# Fitting a helical minibinder to a Bro-N domain-containing protein

The site on this Bro-N domain-containing protein poses a mixed chemical problem. Aromatic and aliphatic side chains spread across its helices and strands, while nearby loops offer lysines and polar backbone groups. A binder has to cover the oily surface without leaving polar groups cut off from both water and hydrogen-bond partners.

The target sequence: MTKKESIQLFEQKQVRSLWDDAAHEKWYFSVVDVILFLTGQETYQGARNYWKVLKSRLLKEGNETVTNCNRLKLQAQDGKMRMTDVADTEQLFRVIQSVPSKKAEPFKLWLAKVGR

The starting design, a 70-residue minibinder with two helices: SEEERRRIRAELRAAQQAYFFAMIASARTIIRADDDPGVSDEEDLRTTEGAIAMLPGMMRRIEELKRMLQ

Predicted structure:
Amino acid sequence: MTKKESIQLFEQKQVRSLWDDAAHEKWYFSVVDVILFLTGQETYQGARNYWKVLKSRLLKEGNETVTNCNRLKLQAQDGKMRMTDVADTEQLFRVIQSVPSKKAEPFKLWLAKVGR
Amino acid sequence: SEEERRRIRAELRAAQQAYFFAMIASARTIIRADDDPGVSDEEDLRTTEGAIAMLPGMMRRIEELKRMLQ
């Protein structure tokens, strides 16, 4: 296993994900896990709190991306299955764009090139 | 063939996952640099810009694989 493959597997293990081959043939990812990865919160509870605040702000702004997130049962750290907000790649683009960052311009420029 | 279609589907699944993690790794670097401006250097930001520039090519490959399954 190469160093690049090891890094990629490590990142995949940090974010709980589900492949939906039956309906849409796409990945869904735990939103809180993504927040934890992006923001470097030290605890899962910190990432949940971060998402709670961000989601509330986006809902007040009328953002349909966060109101349409699915909830699926995913395995938590204690081994129990719990309902968790999950989102596809497009929904997560919108969530990522909403994280405050002055230096997000390269990412926003890429989105403009892809369109929508 | 059925075997070829199965291999293409497996590649599509992996390519989409790789695309997503490349995207969020790039976003993480940018977001964390903004949280602590004294931590990130010019090299990290230049590397991130290069990684972001590769994302359209990854998407084109994903779309090519989808066409093969049609």

The structures here are computed rather than measured, so read every effect on binding as a prediction. Each variant makes one mutation in the binder and is compared with the running best, initially the starting design.

## Helix 1 and the nonpolar surface

What does Ile30Leu do? Binder Ile30, late in helix 1, rests against target Pro106.

Result: The variant is predicted to bind more tightly and becomes the running best. Leu30 meets target Ala104 and Phe107 instead, and new contacts elsewhere include binder Phe20 with target Val34. The two side chains are equal in size, so leucine's branching farther from the backbone probably fits this spot better.

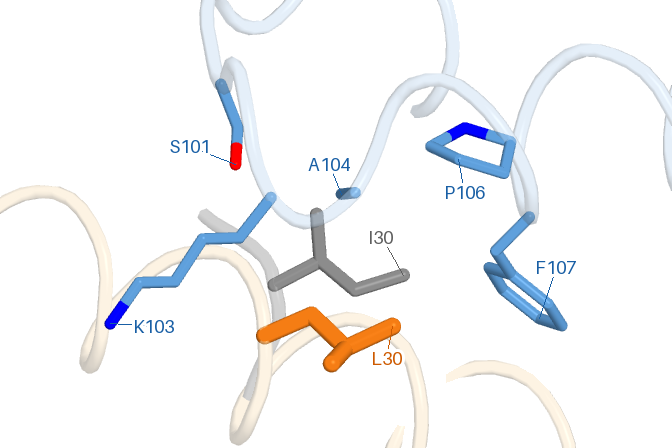
Ile30Leu near target Ala104, Pro106 and Phe107, with the old side chain gray, the new one orange and target residues blue. The close-ups each come from a single predicted structure, whose polar contacts are dashed; the text follows the consensus of the predictions, so the two can differ.

How does Asp34Leu fare? Binder Asp34 lies along the target loop from Ser101 to Lys103, hydrogen-bonding to the backbone of Lys102 and Lys103.

Result: This design is predicted to bind more weakly. Leu34 touches target Lys103 and Ala104, and the binder shifts position. A leucine side chain cannot hydrogen-bond, so the mutation likely removes an anchor to the loop.

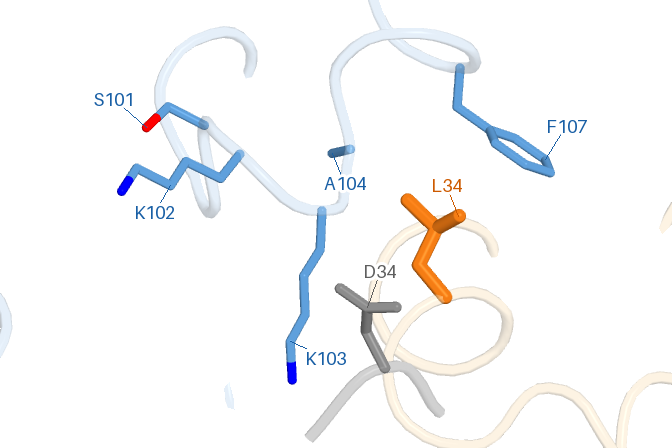
Asp34Leu beside target Ser101, Lys102, Lys103 and Ala104.

What happens with Ile24Lys? Binder Ile24 sits against the ring of target Phe37.

Result: The prediction is that it binds far more weakly. No reliable bound arrangement emerges, so the lysine's contacts are unknown. A plausible cause is the cost of burying a charge against a nonpolar surface.

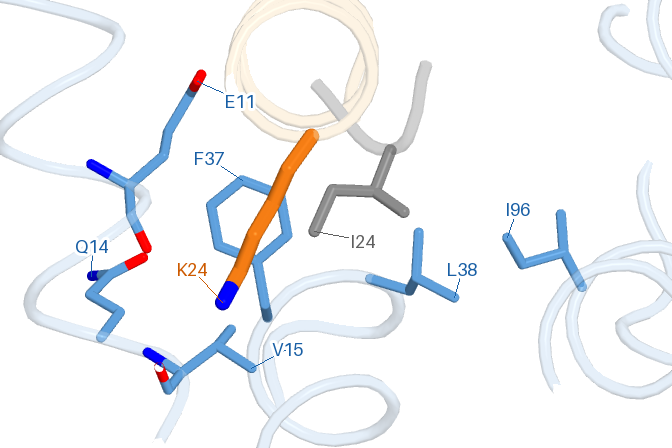
Ile24Lys laid onto the earlier design's pose, near target Val15, Phe37 and Leu38.

Does Ile31Thr change the fit? Binder Ile31 contacts target Leu38, Val99 and Ser101.

Result: With threonine, the design is predicted to bind more weakly. Thr31 still touches target Val99 and hydrogen-bonds to the backbone of Leu38. That bond apparently does not repay the loss of nonpolar packing.

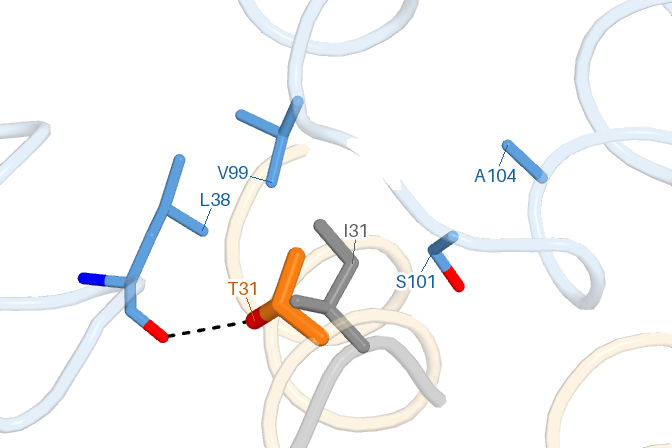
Ile31Thr among target Leu38, Val99 and Ser101.

What about Leu30Gln? Binder Leu30 lies against target Ala104 and Phe107.

Result: The variant is predicted to bind more weakly, so leucine stays. Gln30 keeps target Ala104, but both it and binder Leu55 lose target Phe107. Together with the isoleucine comparison, this suggests that the position suits a nonpolar side chain shaped to reach that ring.

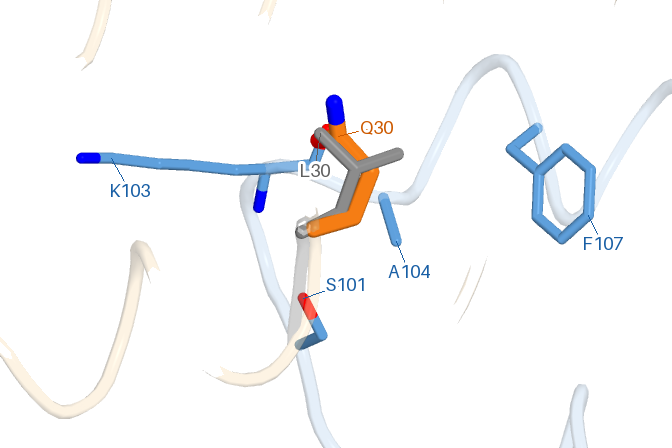
Leu30Gln next to target Ala104 and Phe107.

How does Arg28Phe compare? Binder Arg28 leans on target Phe37 and Leu38 and hydrogen-bonds to the Phe37 backbone.

Result: It is predicted to bind more weakly. Phe28 meets target Lys3, Ser6 and Phe37, the pose moves, and binder Phe21 leaves target Glu11, Gln12 and Val15. Arginine's hydrogen bond, which phenylalanine cannot reproduce, may help hold the helix in place.

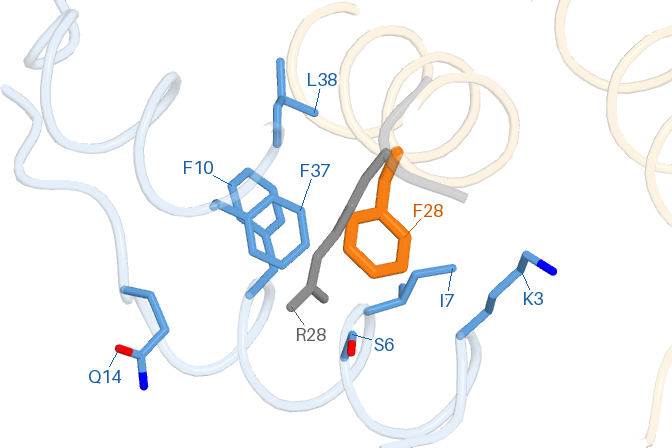
Arg28Phe with target Lys3, Ser6, Phe37 and Leu38.

## Charged edges and aromatic patches

What follows from Glu43Lys? Binder Glu43, on helix 2, forms a salt bridge with target Lys3.

Result: Predicted binding is about the same, and the running best stands. Lys43 finds no lasting partner on the target. The salt bridge probably contributes little, as is common for ion pairs exposed to water.

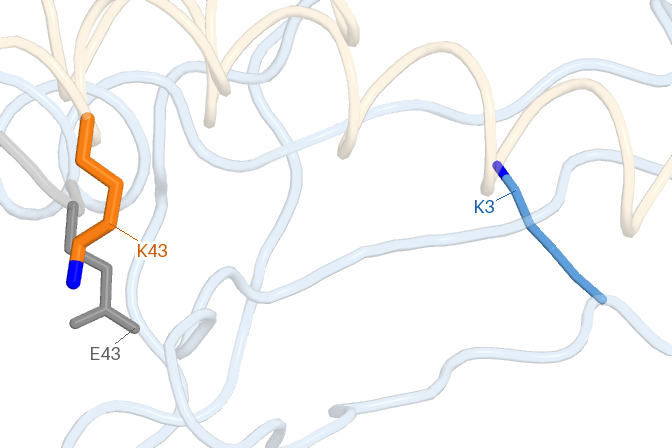
Glu43Lys and target Lys3.

What does Phe20Gln do? Binder Phe20, in the middle of helix 1, nestles among target Phe29, Val34, Thr89 and Leu92.

Result: The glutamine version is predicted to bind more weakly. Gln20 retains target Phe29 and Thr89, hydrogen-bonding to the latter, but loses Val34 and Leu92. A flexible amide seems a poor substitute for a broad ring in this mostly oily patch.

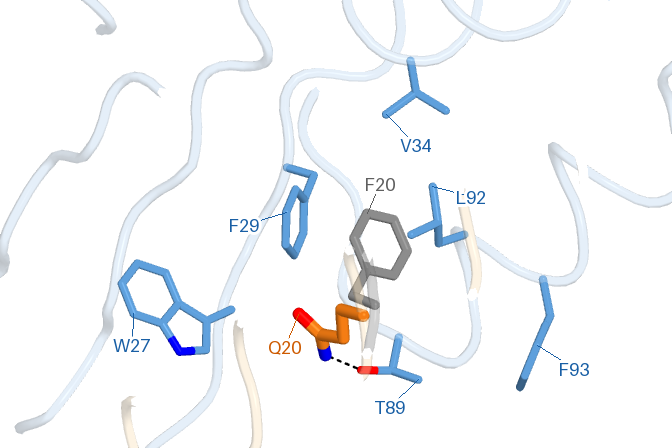
Phe20Gln among target Phe29, Val34, Thr89 and Leu92.

Does Arg32Val make a difference? Binder Arg32 donates a hydrogen bond to the backbone of target Phe37.

Result: This variant is predicted to bind more weakly. Val32 only grazes target Leu38, although binder Asp41 and Asp44 gain salt bridges to target Lys103. The lost hydrogen bond may be responsible, along with valine's lower preference for helices.

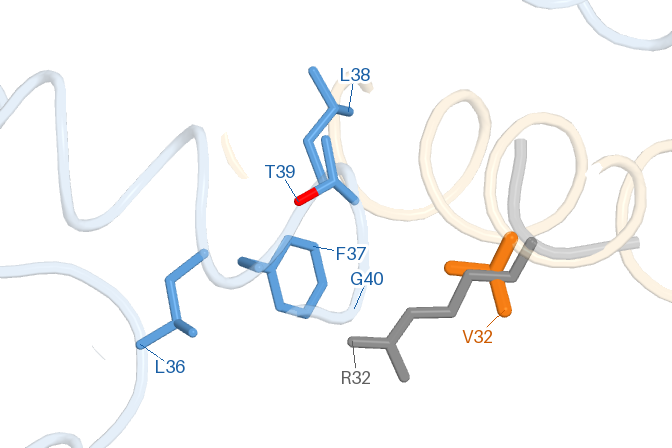
Arg32Val near target Phe37 and Leu38.

How does Arg9Lys fare? Binder Arg9, early in helix 1, pairs with the negative charge of target Glu25.

Result: Little changes in predicted binding, and arginine is retained. Lys9 makes the same salt bridge, so either positive side chain appears to serve.

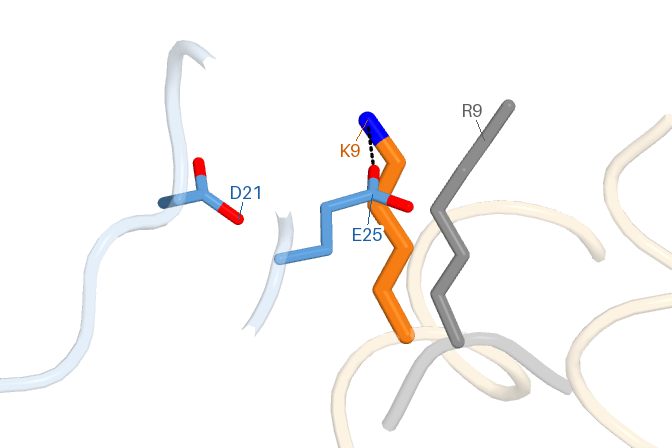
Arg9Lys beside target Asp21 and Glu25.

What happens with Ile52Ser? In the running best, binder Ile52 on helix 2 touches target Phe107.

Result: The design is predicted to bind about as tightly as before, and the mutation is not kept. Ser52 scarcely reaches that ring, which suggests the isoleucine contact adds little here.

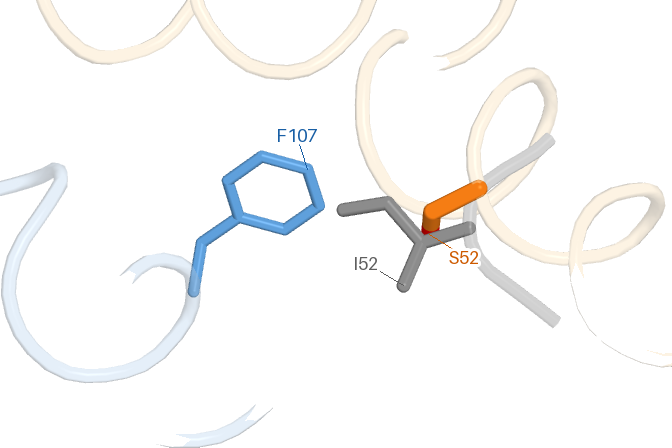
Ile52Ser and target Phe107.

What about Phe20Leu? The ring of binder Phe20 contacts target Phe29, Val34, Thr89 and Leu92.

Result: With leucine, the binder is predicted to bind more weakly. Leu20 touches target Trp27, Phe29 and Thr89 but, like glutamine, misses Val34 and Leu92. Being nonpolar is apparently not enough, and the ring's size and shape likely matter.

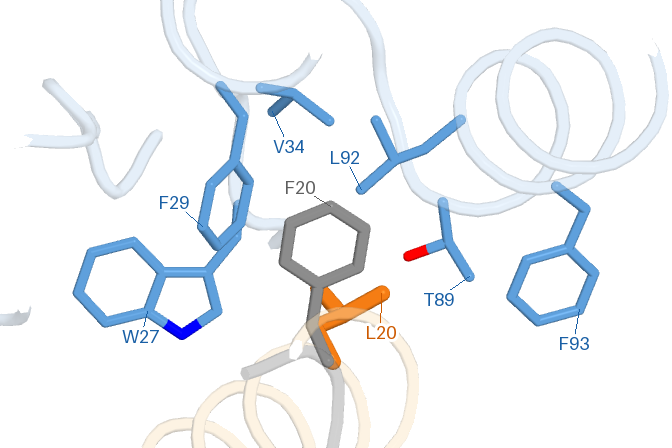
Phe20Leu with target Trp27, Phe29, Val34, Thr89 and Leu92.

## Around target Trp110 and Lys103

What does Pro56Glu do? Binder Pro56 sits within helix 2, against target Trp110.

Result: The variant is predicted to bind far more tightly and becomes the running best. Glu56 keeps the contact with Trp110 and adds a hydrogen bond to it. Elsewhere, binder Gln17 gains a hydrogen bond to target Ser17, and the backbone of binder Val39 gains one to target Lys103. Glutamate can accept a bond from the tryptophan's ring NH, and removing proline probably relieves strain in the helix. This variant cannot separate the two effects.

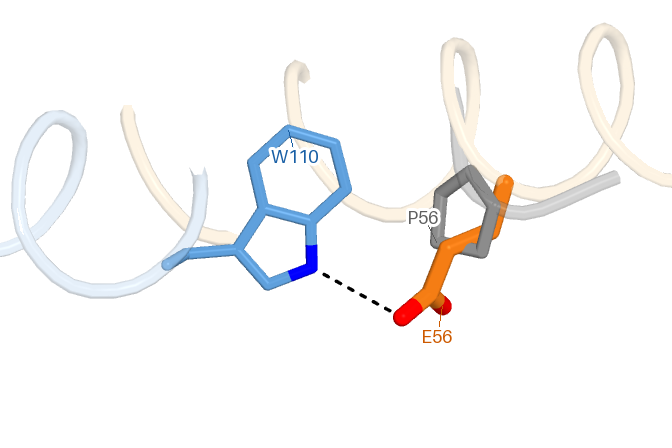
Pro56Glu beside target Trp110.

How does Met59Lys compare? Binder Met59, a turn farther along helix 2, spans target Trp110 and Val114.

Result: Predicted binding holds roughly level, and methionine stays. Lys59 touches only Val114, while binder Met23 leaves target Ile96 and picks up target Phe107 and Trp110. That rearrangement may offset the lost contact.

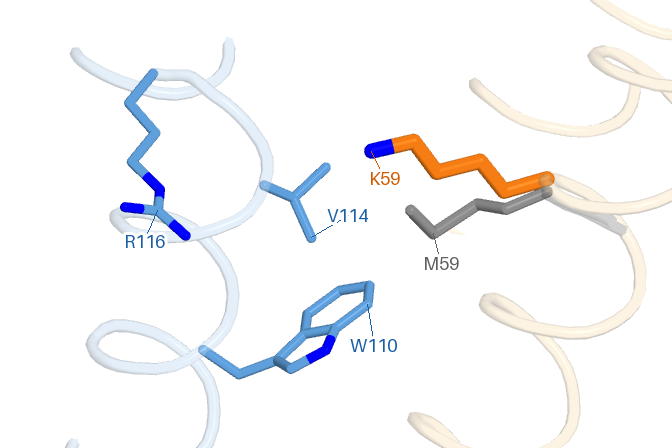
Met59Lys near target Trp110, Val114 and Arg116.

What follows from Asp44Ala? Binder Asp44, early in helix 2, now rests on target Lys103 and forms a salt bridge with it.

Result: The alanine variant is predicted to bind more tightly and takes over as the running best. Ala44 still touches Lys103 without the salt bridge. Binder Leu45 gains target Pro106, and binder Phe20 gains target Phe93. Alanine favors helices and costs less to remove from water than aspartate, which may let helix 2 settle against the target.

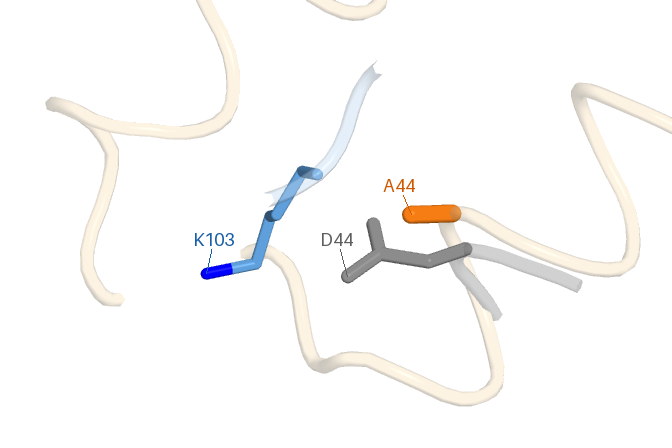
Asp44Ala and target Lys103.

Does Ala33Phe alter binding? Binder Ala33, near the end of helix 1, also touches target Lys103.

Result: The prediction is essentially unchanged, so alanine remains. Phe33 meets the same lysine, and binder Asp34 regains its packing against it. The larger side chain finds no new partner, which may explain why it adds so little.

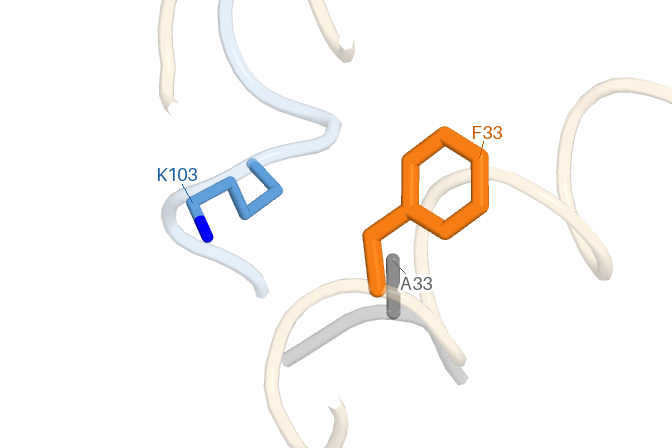
Ala33Phe next to target Lys103.

## Helix 1 against the target's strands

What happens with Phe21Leu? Binder Phe21 covers target Val15 and Phe29.

Result: The two designs are predicted to bind about equally, and the running best stands. Leu21 keeps target Phe29 but loses Val15, while binder Ile24 gains target Leu92. Unlike binder position 20, this one does not seem to need a ring.

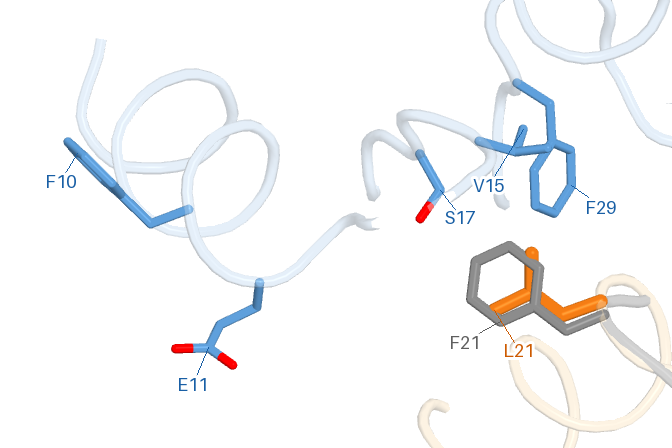
Phe21Leu near target Val15 and Phe29.

How does Gln17Leu fare? Binder Gln17 hydrogen-bonds to target Ser17 and lies against target Trp27.

Result: There is no clear change in predicted binding, and glutamine stays. Leu17 gives up the hydrogen bond and contacts target Phe10, Trp27 and Phe29. The added nonpolar packing may balance both that loss and the loss of nearby contacts made by binder Phe20 and Phe21.

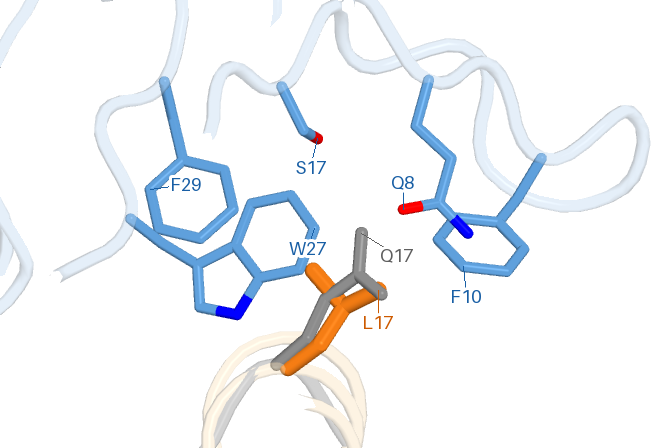
Gln17Leu among target Phe10, Ser17, Trp27 and Phe29.

## The whole interface

The best design overall carries Ile30Leu, Pro56Glu and Asp44Ala, and is predicted to bind far more tightly than the starting design.

Its sequence: SEEERRRIRAELRAAQQAYFFAMIASARTLIRADDDPGVSDEEALRTTEGAIAMLEGMMRRIEELKRMLQ

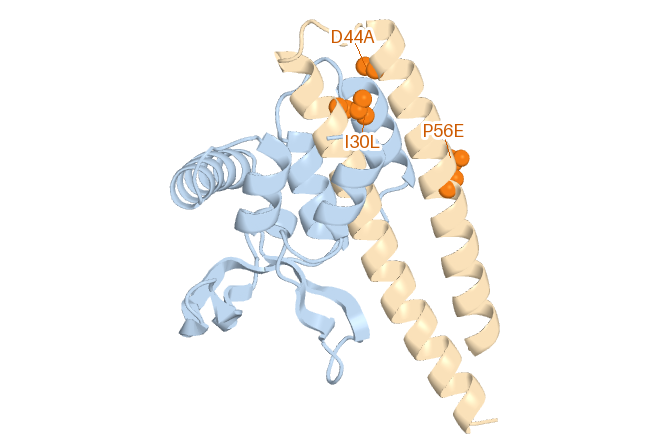
The final complex, with the target pale blue, the binder pale orange and the side chains that differ from the start as orange spheres.

The predictions favor a nonpolar stripe along binder helix 1, with close attention to shape. That means phenylalanine at 20 for the patch around target Phe29, Val34 and Leu92, isoleucine at 24 for target Phe37, leucine at 30 for target Ala104 and Phe107, and isoleucine at 31 for target Leu38 and Val99.

Beside that stripe, they favor polar side chains that can reach the target's backbone: binder Arg28 and Arg32 near target Phe37, and binder Asp34 at target Lys102 and Lys103. The Arg32 bond is seen in an earlier running best but not in the final complex. On helix 2, the preferences are glutamate over proline at 56, facing target Trp110, and alanine over aspartate at 44. Binder positions 9, 17, 21, 33, 43, 52 and 59 each tolerate the one substitution tried.

The predictions argue against polar or charged residues in the nonpolar stripe, most strongly lysine at 24, even when the substitute forms a hydrogen bond. They also disfavor shrinking the ring at 20 or trading bonds to the target's backbone for nonpolar contacts. Salt bridges from helix 2 appear dispensable by comparison, so well-fitted packing and those backbone hydrogen bonds come first.